# Minibinder design against an FeS cluster biogenesis domain

A phenylalanine flanked by leucines marks the middle of a greasy patch on the target, an FeS cluster biogenesis domain-containing protein from Actinomycetes. An 81-residue minibinder lays a helix over this patch and runs a short strand along a neighbouring target strand. All structures and binding changes here come from computer prediction, not from laboratory measurement.

Target sequence: MLAMTDAAAEAISALTSQDGQQAAGLRFAVREENESGAQLALSIAPAPEDGDQVLGTDSGARVFLEPQAATFLDDKVLDVQQDEQGQLNFAVMQQEG

Starting binder: SRREALAILARTRRAAREARRRMEAGESFISVFMDYRSDFFDGAGAWETEEDPELREELRRAFEDLQDALEGTVQFPPRSQ

Folding the sequences together gives this model.
């Protein structure tokens, strides 16, 4: 199951929070997977799609995983990292293995 | 009202064009989405509540375009295969 850091959960909550309504979440889907690597799309979705795995925290952060993405991310950690320009980006990291 | 829905339609289309340019220019997903956050949620709400089916479909397509424009990616290196 995809894990997430406190920083990731806080970022998702900031992106998706609305007063009194919390159906939106950060959604992952697989766009491409081949010998050169994998590319997952991430987006804010106002609600999960049919068949999505839904992950959540007590803070209201929600993540929606397309079934193929859920399999790929099962051993990963979602984090937030600062790039060289100082902007925050989501990062997906490998658990020890 | 129809006037309000048409205003949201125009805002949603403008936000999609602007967000797409910023994402293509390499700005972070988090930064760009935060700037268009209200447009995103207003757009989603507008098509869900619109009763005129033609206008509702226009709102839905504009919202999907904004949602697509606000798409980021995460890359993984290849496995040793």
């Amino acid at each position: 199951m995809l894990a997430m850091t406190d920083a990731a959960a806080e970022a998702i909550s900031a992106l998706t929070s609305q007063d009194g309504q919390q159906a939106a979440g950060l959604r992952f889907a697989v766009r491409e997977e081949n010998e050169s690597g994998a590319q997952l799309a991430l987006s804010i979705a106002p609600a999960p799609e049919d068949g999505d795995q839904v992950l959540g925290t007590d803070s209201g952060a929600r993540v929606f995983l397309e079934p193929q993405a859920a399999t790929f991310l099962d051993d990963k950690v979602l984090d937030v990292q600062q790039d060289e320009q100082g902007q925050l980006n989501f990062a997906v990291m490998q658990q020890e293995g | 009202s129809r006037r309000e829905a048409l205003a949201i339609l125009a805002r949603t289309r403008r936000a999609a064009r602007e967000a797409r340019r910023r994402m293509e220019a390499g700005e972070s997903f988090i930064s760009v989405f935060m700037d268009y956050r209200s447009d995103f949620f207003d757009g989603a709400g507008a098509w869900e509540t619109e009763e005129d089916p033609e206008l509702r479909e226009e709102l839905r397509r504009a919202f999907e375009d904004l949602q697509d424009a606000l798409e980021g990616t995460v890359q993984f290196p290849p496995r040793s295969q």

The phenylalanine is target Phe90, which meets Phe29 and Ile30 of the binder's second helix. Binder residues 72–76 pair with target residues 38–42. Every swap is made in the binder, and each variant is compared with the parent sequence, the best design up to that point.

## Variant 1

Phe41→Pro/Phe63→Ser/Pro77→Ala ranks far lower than the starting binder. Binder Phe41 rests against target Thr16, Gln18 and Ala24, and binder Phe63 against target Pro46, while neither replacement keeps a steady contact. The lost aromatic surface probably matters, and proline may also distort the helix.

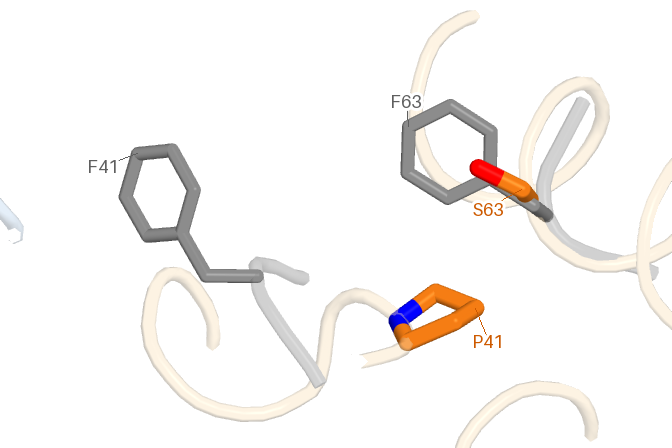
Phe41→Pro and Phe63→Ser with the old binder overlaid on the new pose, old side chains gray and new ones orange, while target residues, blue in other close-ups, are too distant to draw. Here and below, any dashes link polar atoms that lie close in one sampled model; the description keeps to bonds found in a majority of the models.

## Variant 2

With Val74→Leu/Gln75→Glu, predicted affinity rises. Binder position 74 keeps its backbone hydrogen bond to target Leu40, but its side chain now reaches target Leu42 in place of Val92. Binder Glu75 adds a hydrogen bond to target Gln39. Either change could help, and the pair becomes the parent sequence.

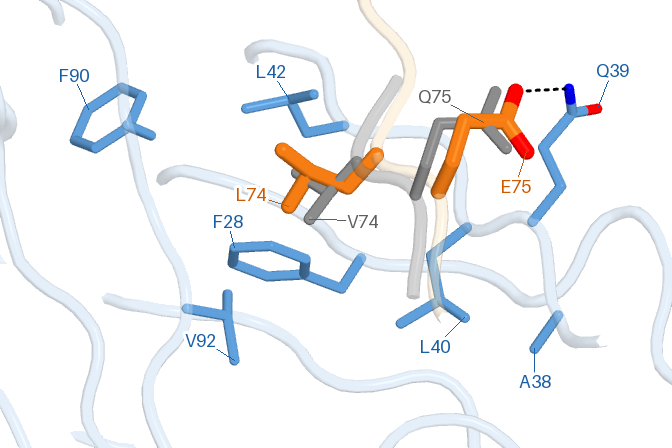
Val74→Leu and Gln75→Glu beside target Gln39, Leu40, Leu42 and Val92.

## Variant 3

Ile30→Met/Phe40→Leu/Pro77→Ala is predicted to be strongly deleterious. Binder Met30 stays on target Leu88, Asn89 and Phe90 but trades Leu15 for Val80. Binder Leu40 only grazes target Ile44, whereas the phenylalanine covers both Ile44 and Pro46. Binder Phe29 also loses target Leu42 and Ser43, suggesting a less snug helix.

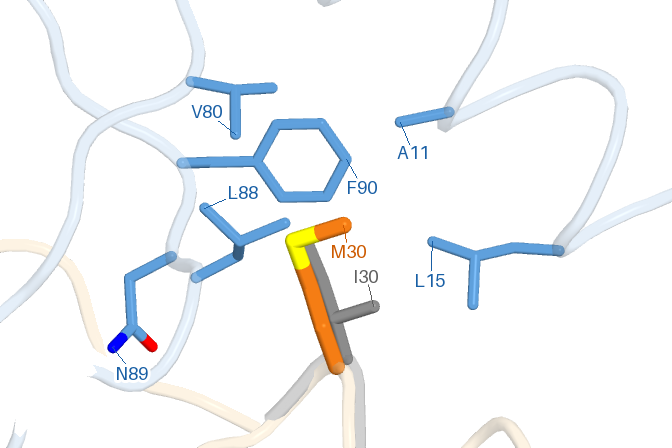
Ile30→Met among target Leu15, Val80, Leu88 and Phe90.

## Variant 4

Ser28→Ala/Glu75→Leu/Phe76→Tyr ranks higher and becomes the parent sequence. Binder Tyr76 keeps the backbone bond to target Ala38, lies among target Phe72, Lys76, Val92 and Met93, and gains a hydrogen bond to Gln94. A ring with a polar tip plausibly suits this partly polar pocket. Binder Leu74 also gains target Phe90, Ala91 and Val92. The other swaps give up hydrogen bonds, to target Gln87 and Leu88 from position 28 and to target Gln39 from position 75, so those appear dispensable.

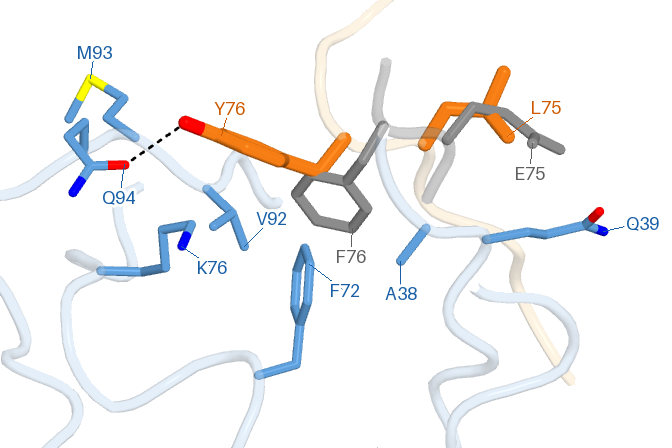
Phe76→Tyr and Glu75→Leu with target Gln39, Phe72, Val92, Met93 and Gln94.

## Variant 5

Predicted affinity falls sharply with Phe29→Val/Ile30→Ala/Arg37→Phe. Binder Phe29 spans target Leu26, Leu42, Ser43, Ile44 and Phe90, and valine holds none of them. Binder Ala30 retains only target Phe90. Binder Phe37 touches target Gln18 but lacks the arginine's hydrogen bonds to the backbone of target Ala14, Leu15 and Ser17. Shrinking adjacent side chains in the hydrophobic centre is the likeliest cause.

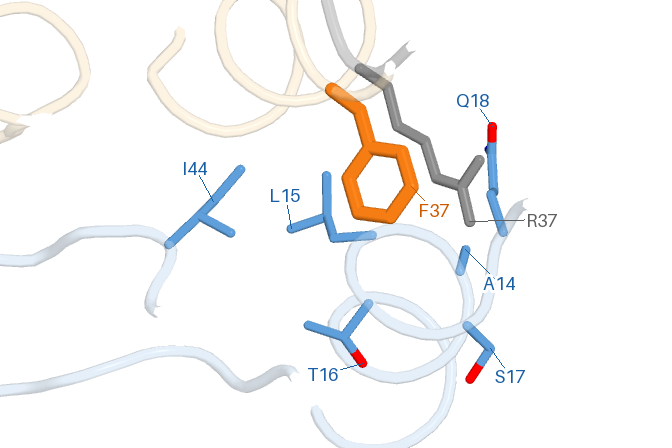
Arg37→Phe near target Ala14, Leu15, Ser17 and Gln18.

## Variant 6

Met34→Ile/Leu70→Gln/Glu71→Leu ranks lower. Binder position 34 still contacts target Leu15, and position 70 remains marginal. The clearest difference is that binder Leu71, though still against target Ala41, cannot form the glutamate's salt bridge with target Arg31, which may explain the drop.

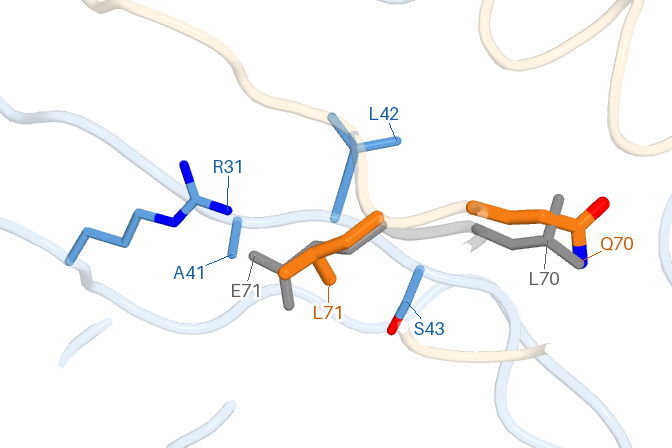
Glu71→Leu and Leu70→Gln beside target Arg31, Ala41 and Leu42.

## Variant 7

For Leu70→Phe/Thr73→Ile/Leu74→Met, predicted affinity falls steeply. Binder Phe70 only brushes target Leu42, and binder Ile73 adds target Ala41. Binder Met74 keeps most of the leucine's partners but loses target Ala91, while binder Phe40 leaves target Pro46. These modest shifts do not explain so large a drop.

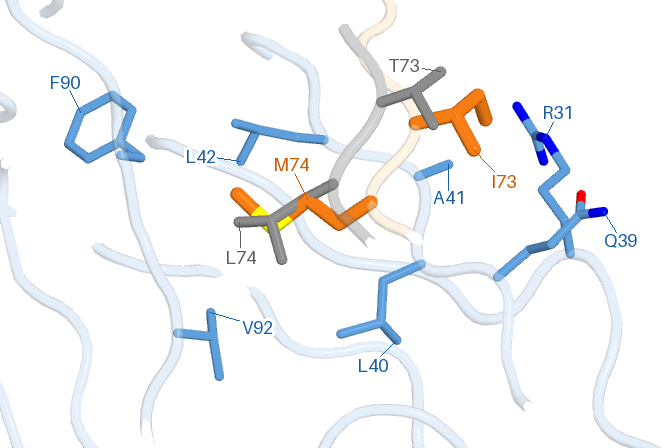
Leu74→Met and Thr73→Ile with target Gln39, Leu40, Ala41, Phe90 and Val92.

## Variant 8

Phe40→Lys/Leu75→Lys/Pro77→Val ranks far lower. Binder Lys40 abandons target Ile44 and Pro46, a nonpolar surface poorly suited to a charge, and binder Lys75 only skims target Ala38 and Gln39. Binder Val77 now bonds to the backbone of target Ala38 and touches Leu40 and Val92, which suggests that the strand's end has rearranged.

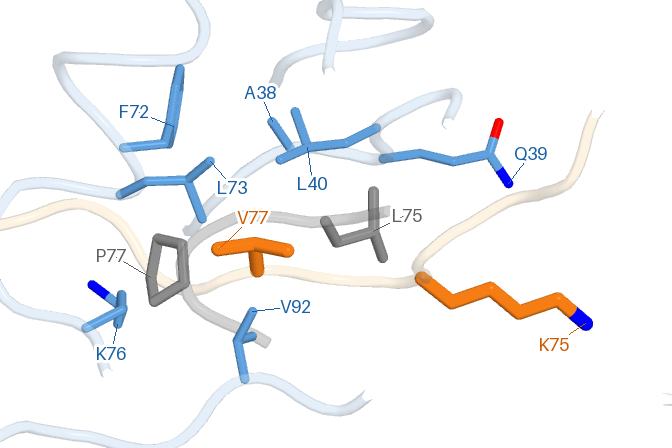
Pro77→Val and Leu75→Lys near target Ala38, Gln39, Leu40 and Val92, with the old binder overlaid on the new pose.

## Variant 9

Arg21→Ala/Arg37→Lys is predicted to be neutral, and the parent sequence stays. Binder position 21 has no steady target contact either way. Binder Lys37 keeps the hydrogen bonds to the backbone of target Ala14 and Ser17 and simply leans on Leu15, so lysine seems an adequate stand-in.

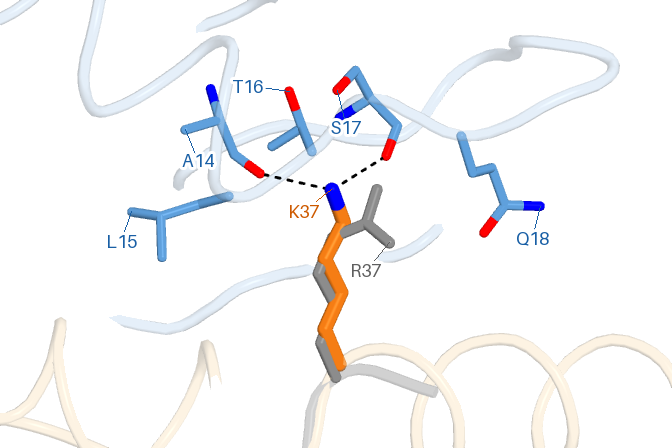
Arg37→Lys next to target Ala14, Leu15 and Ser17.

## Variant 10

Thr73→Ile/Leu74→Phe is predicted to be deleterious. Binder Ile73 again adds target Ala41. The ring at binder position 74 reaches target Phe28 and Leu42 but gives up Phe90 and Ala91, and binder Tyr76 loses target Met93. The larger side chain may fit this pocket less well, though the swap at 73 could contribute.

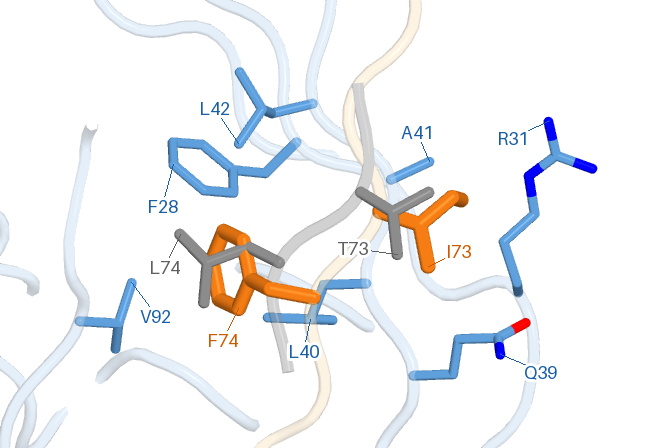
Leu74→Phe and Thr73→Ile with target Phe28, Leu40, Ala41, Leu42 and Val92.

## Variant 11

Phe29→Ile/Phe63→Met/Gly72→Met ranks much lower. Of the phenylalanine's broad footprint, binder Ile29 keeps only target Phe90, and binder Met63 leaves target Pro46. Binder Met72 preserves the backbone bond to target Leu42 and adds Asn89, but binder Leu74 loses target Phe90 and Ala91. Aliphatic side chains apparently cannot cover what the rings do.

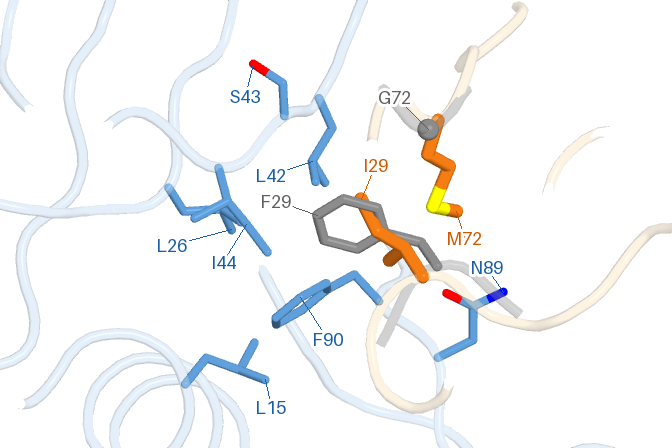
Phe29→Ile and Gly72→Met among target Leu26, Leu42, Ile44, Asn89 and Phe90.

## Variant 12

Arg37→Lys/Ala44→Leu/Arg79→Pro is predicted to be beneficial and becomes the parent sequence. Binder Lys37 bonds to target Ala14 and Ser17, as in the neutral variant 9, which points to the other swaps. Binder Leu44 offers target Pro46 more nonpolar surface than alanine, although binder Phe40 loses that contact. Binder position 79 has no steady partner before or after, so the contacts leave the source of the gain uncertain.

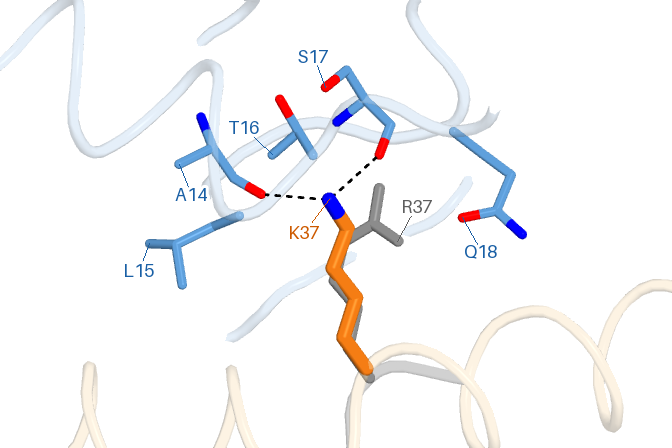
Arg37→Lys facing target Ala14, Leu15 and Ser17.

## Variant 13

With Glu71→Ile/Leu74→Trp/Pro77→Ala, predicted affinity falls. Binder Ile71 forfeits the salt bridge to target Arg31. Binder Trp74 behaves like the earlier phenylalanine, gaining target Phe28 and losing Phe90 and Ala91, while binder Tyr76 again parts from target Met93. Both the missing charge and the extra bulk are plausible costs.

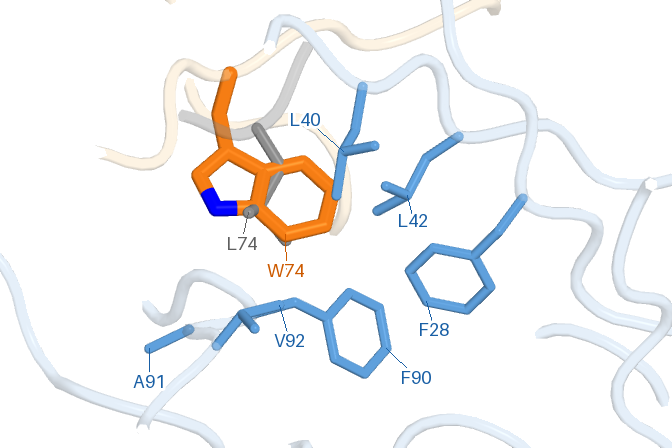
Leu74→Trp among target Phe28, Leu40, Leu42, Phe90 and Val92.

## Variant 14

Phe40→Tyr/Gln67→Ile ranks about level with the parent sequence and is not kept. Binder Ile67 loses the glutamine's hydrogen bond to the backbone of target Ile44. Binder Tyr40 keeps its ring against that residue and bonds to its backbone, so one swap may offset the other.

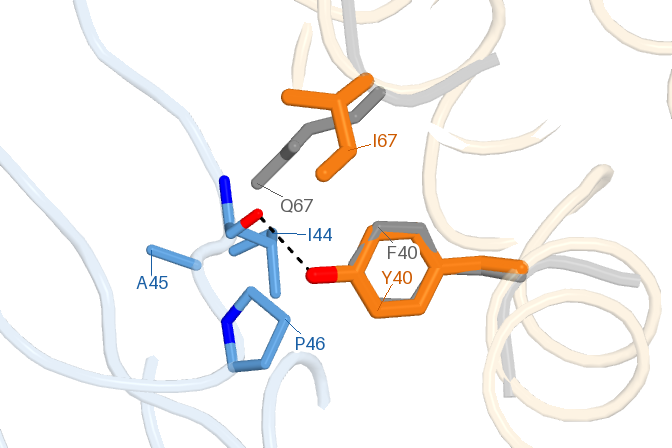
Phe40→Tyr and Gln67→Ile beside target Ile44, Ala45 and Pro46.

## Variant 15

Phe40→Leu/Tyr76→Gln/Pro77→Ala is predicted to be highly deleterious. Binder Leu40 still touches target Ile44, but the pose shifts. Binder Gln76 leaves the tyrosine's pocket for target Gln39. The backbone bond to target Ala38 passes from binder position 76 to 77, and that to target Leu40 from 74 to 75. The strand thus slips by a residue, perhaps because no ring anchors it.

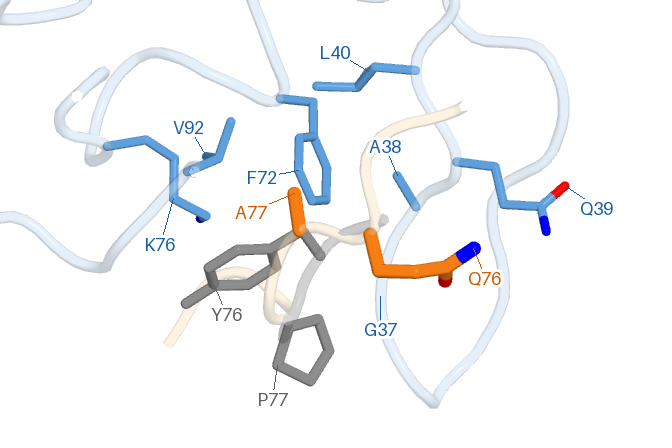
Tyr76→Gln and Pro77→Ala near target Ala38, Gln39, Phe72 and Val92.

## Variant 16

Lys37→Phe/Pro77→Thr leaves predicted affinity about unchanged and is not kept. Binder Phe37 exchanges the hydrogen bonds to target Ala14 and Ser17 for contact with Leu15, and binder Thr77 stays peripheral. This tolerance suggests that variant 5 suffers mainly from its swaps at 29 and 30.

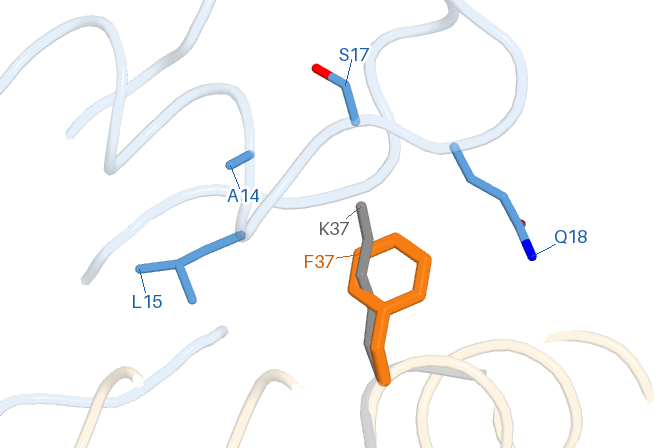
Lys37→Phe with target Ala14, Leu15, Ser17 and Gln18.

## Variant 17

Phe33→Tyr/Phe63→Val/Glu71→Phe ranks far lower. Binder Tyr33 keeps target Leu15 and Ile44 and adds a hydrogen bond to the Leu15 backbone. However, binder Val63 loses target Pro46, and binder Phe71 lies against target Arg31 without a salt bridge. Binder Phe29 also loses target Leu42 and Phe90, so the disturbance seems to reach the hydrophobic centre.

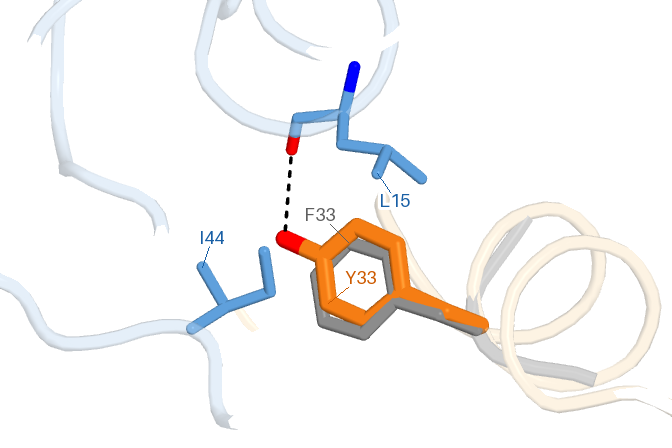
Phe33→Tyr beside target Leu15 and Ile44.

## The resulting design

Variant 12 is the best overall and ranks far higher than the start, with a confidently predicted interface. It carries Ser28→Ala/Arg37→Lys/Ala44→Leu/Val74→Leu/Gln75→Leu/Phe76→Tyr/Arg79→Pro.

Final binder: SRREALAILARTRRAAREARRRMEAGEAFISVFMDYKSDFFDGLGAWETEEDPELREELRRAFEDLQDALEGTLLYPPPSQ

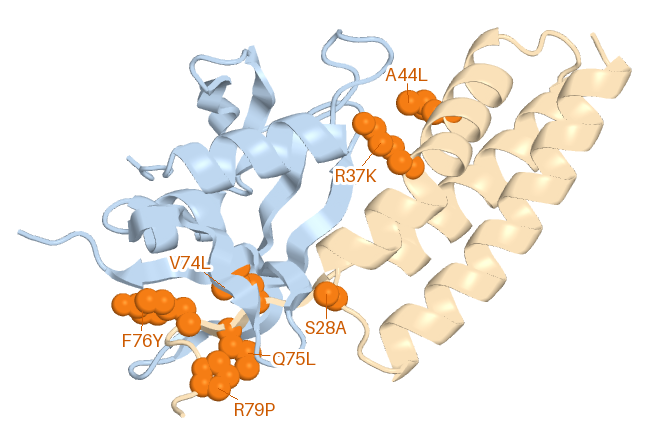
The final complex, with the target pale blue, the binder pale orange and side chains that differ from the start as orange spheres.

## What the target wants

Because the swaps come in groups, preferences at single positions are inferences. The predictions favor large hydrophobic side chains over target Leu15, Leu42, Ile44, Pro46 and Phe90. In the binder, that means Phe29 and Ile30 at the centre, supported by Phe33, an aromatic ring at 40, Phe41, Leu44 and Phe63. Every variant that removes the ring at 29, 40, 41 or 63 ranks far lower.

Along the binder's strand, the predictions favor intact backbone pairing with target Ala38, Leu40 and Leu42, leucine at 74, and tyrosine at 76 reaching target Gln94. Binder Glu71 is best kept opposite target Arg31, while position 37 accepts arginine, lysine or phenylalanine. The changes to avoid are smaller side chains in the hydrophobic centre, a charge at 40, bulky rings at 74, a nonpolar residue at 71, and swaps that let the strand slip out of register.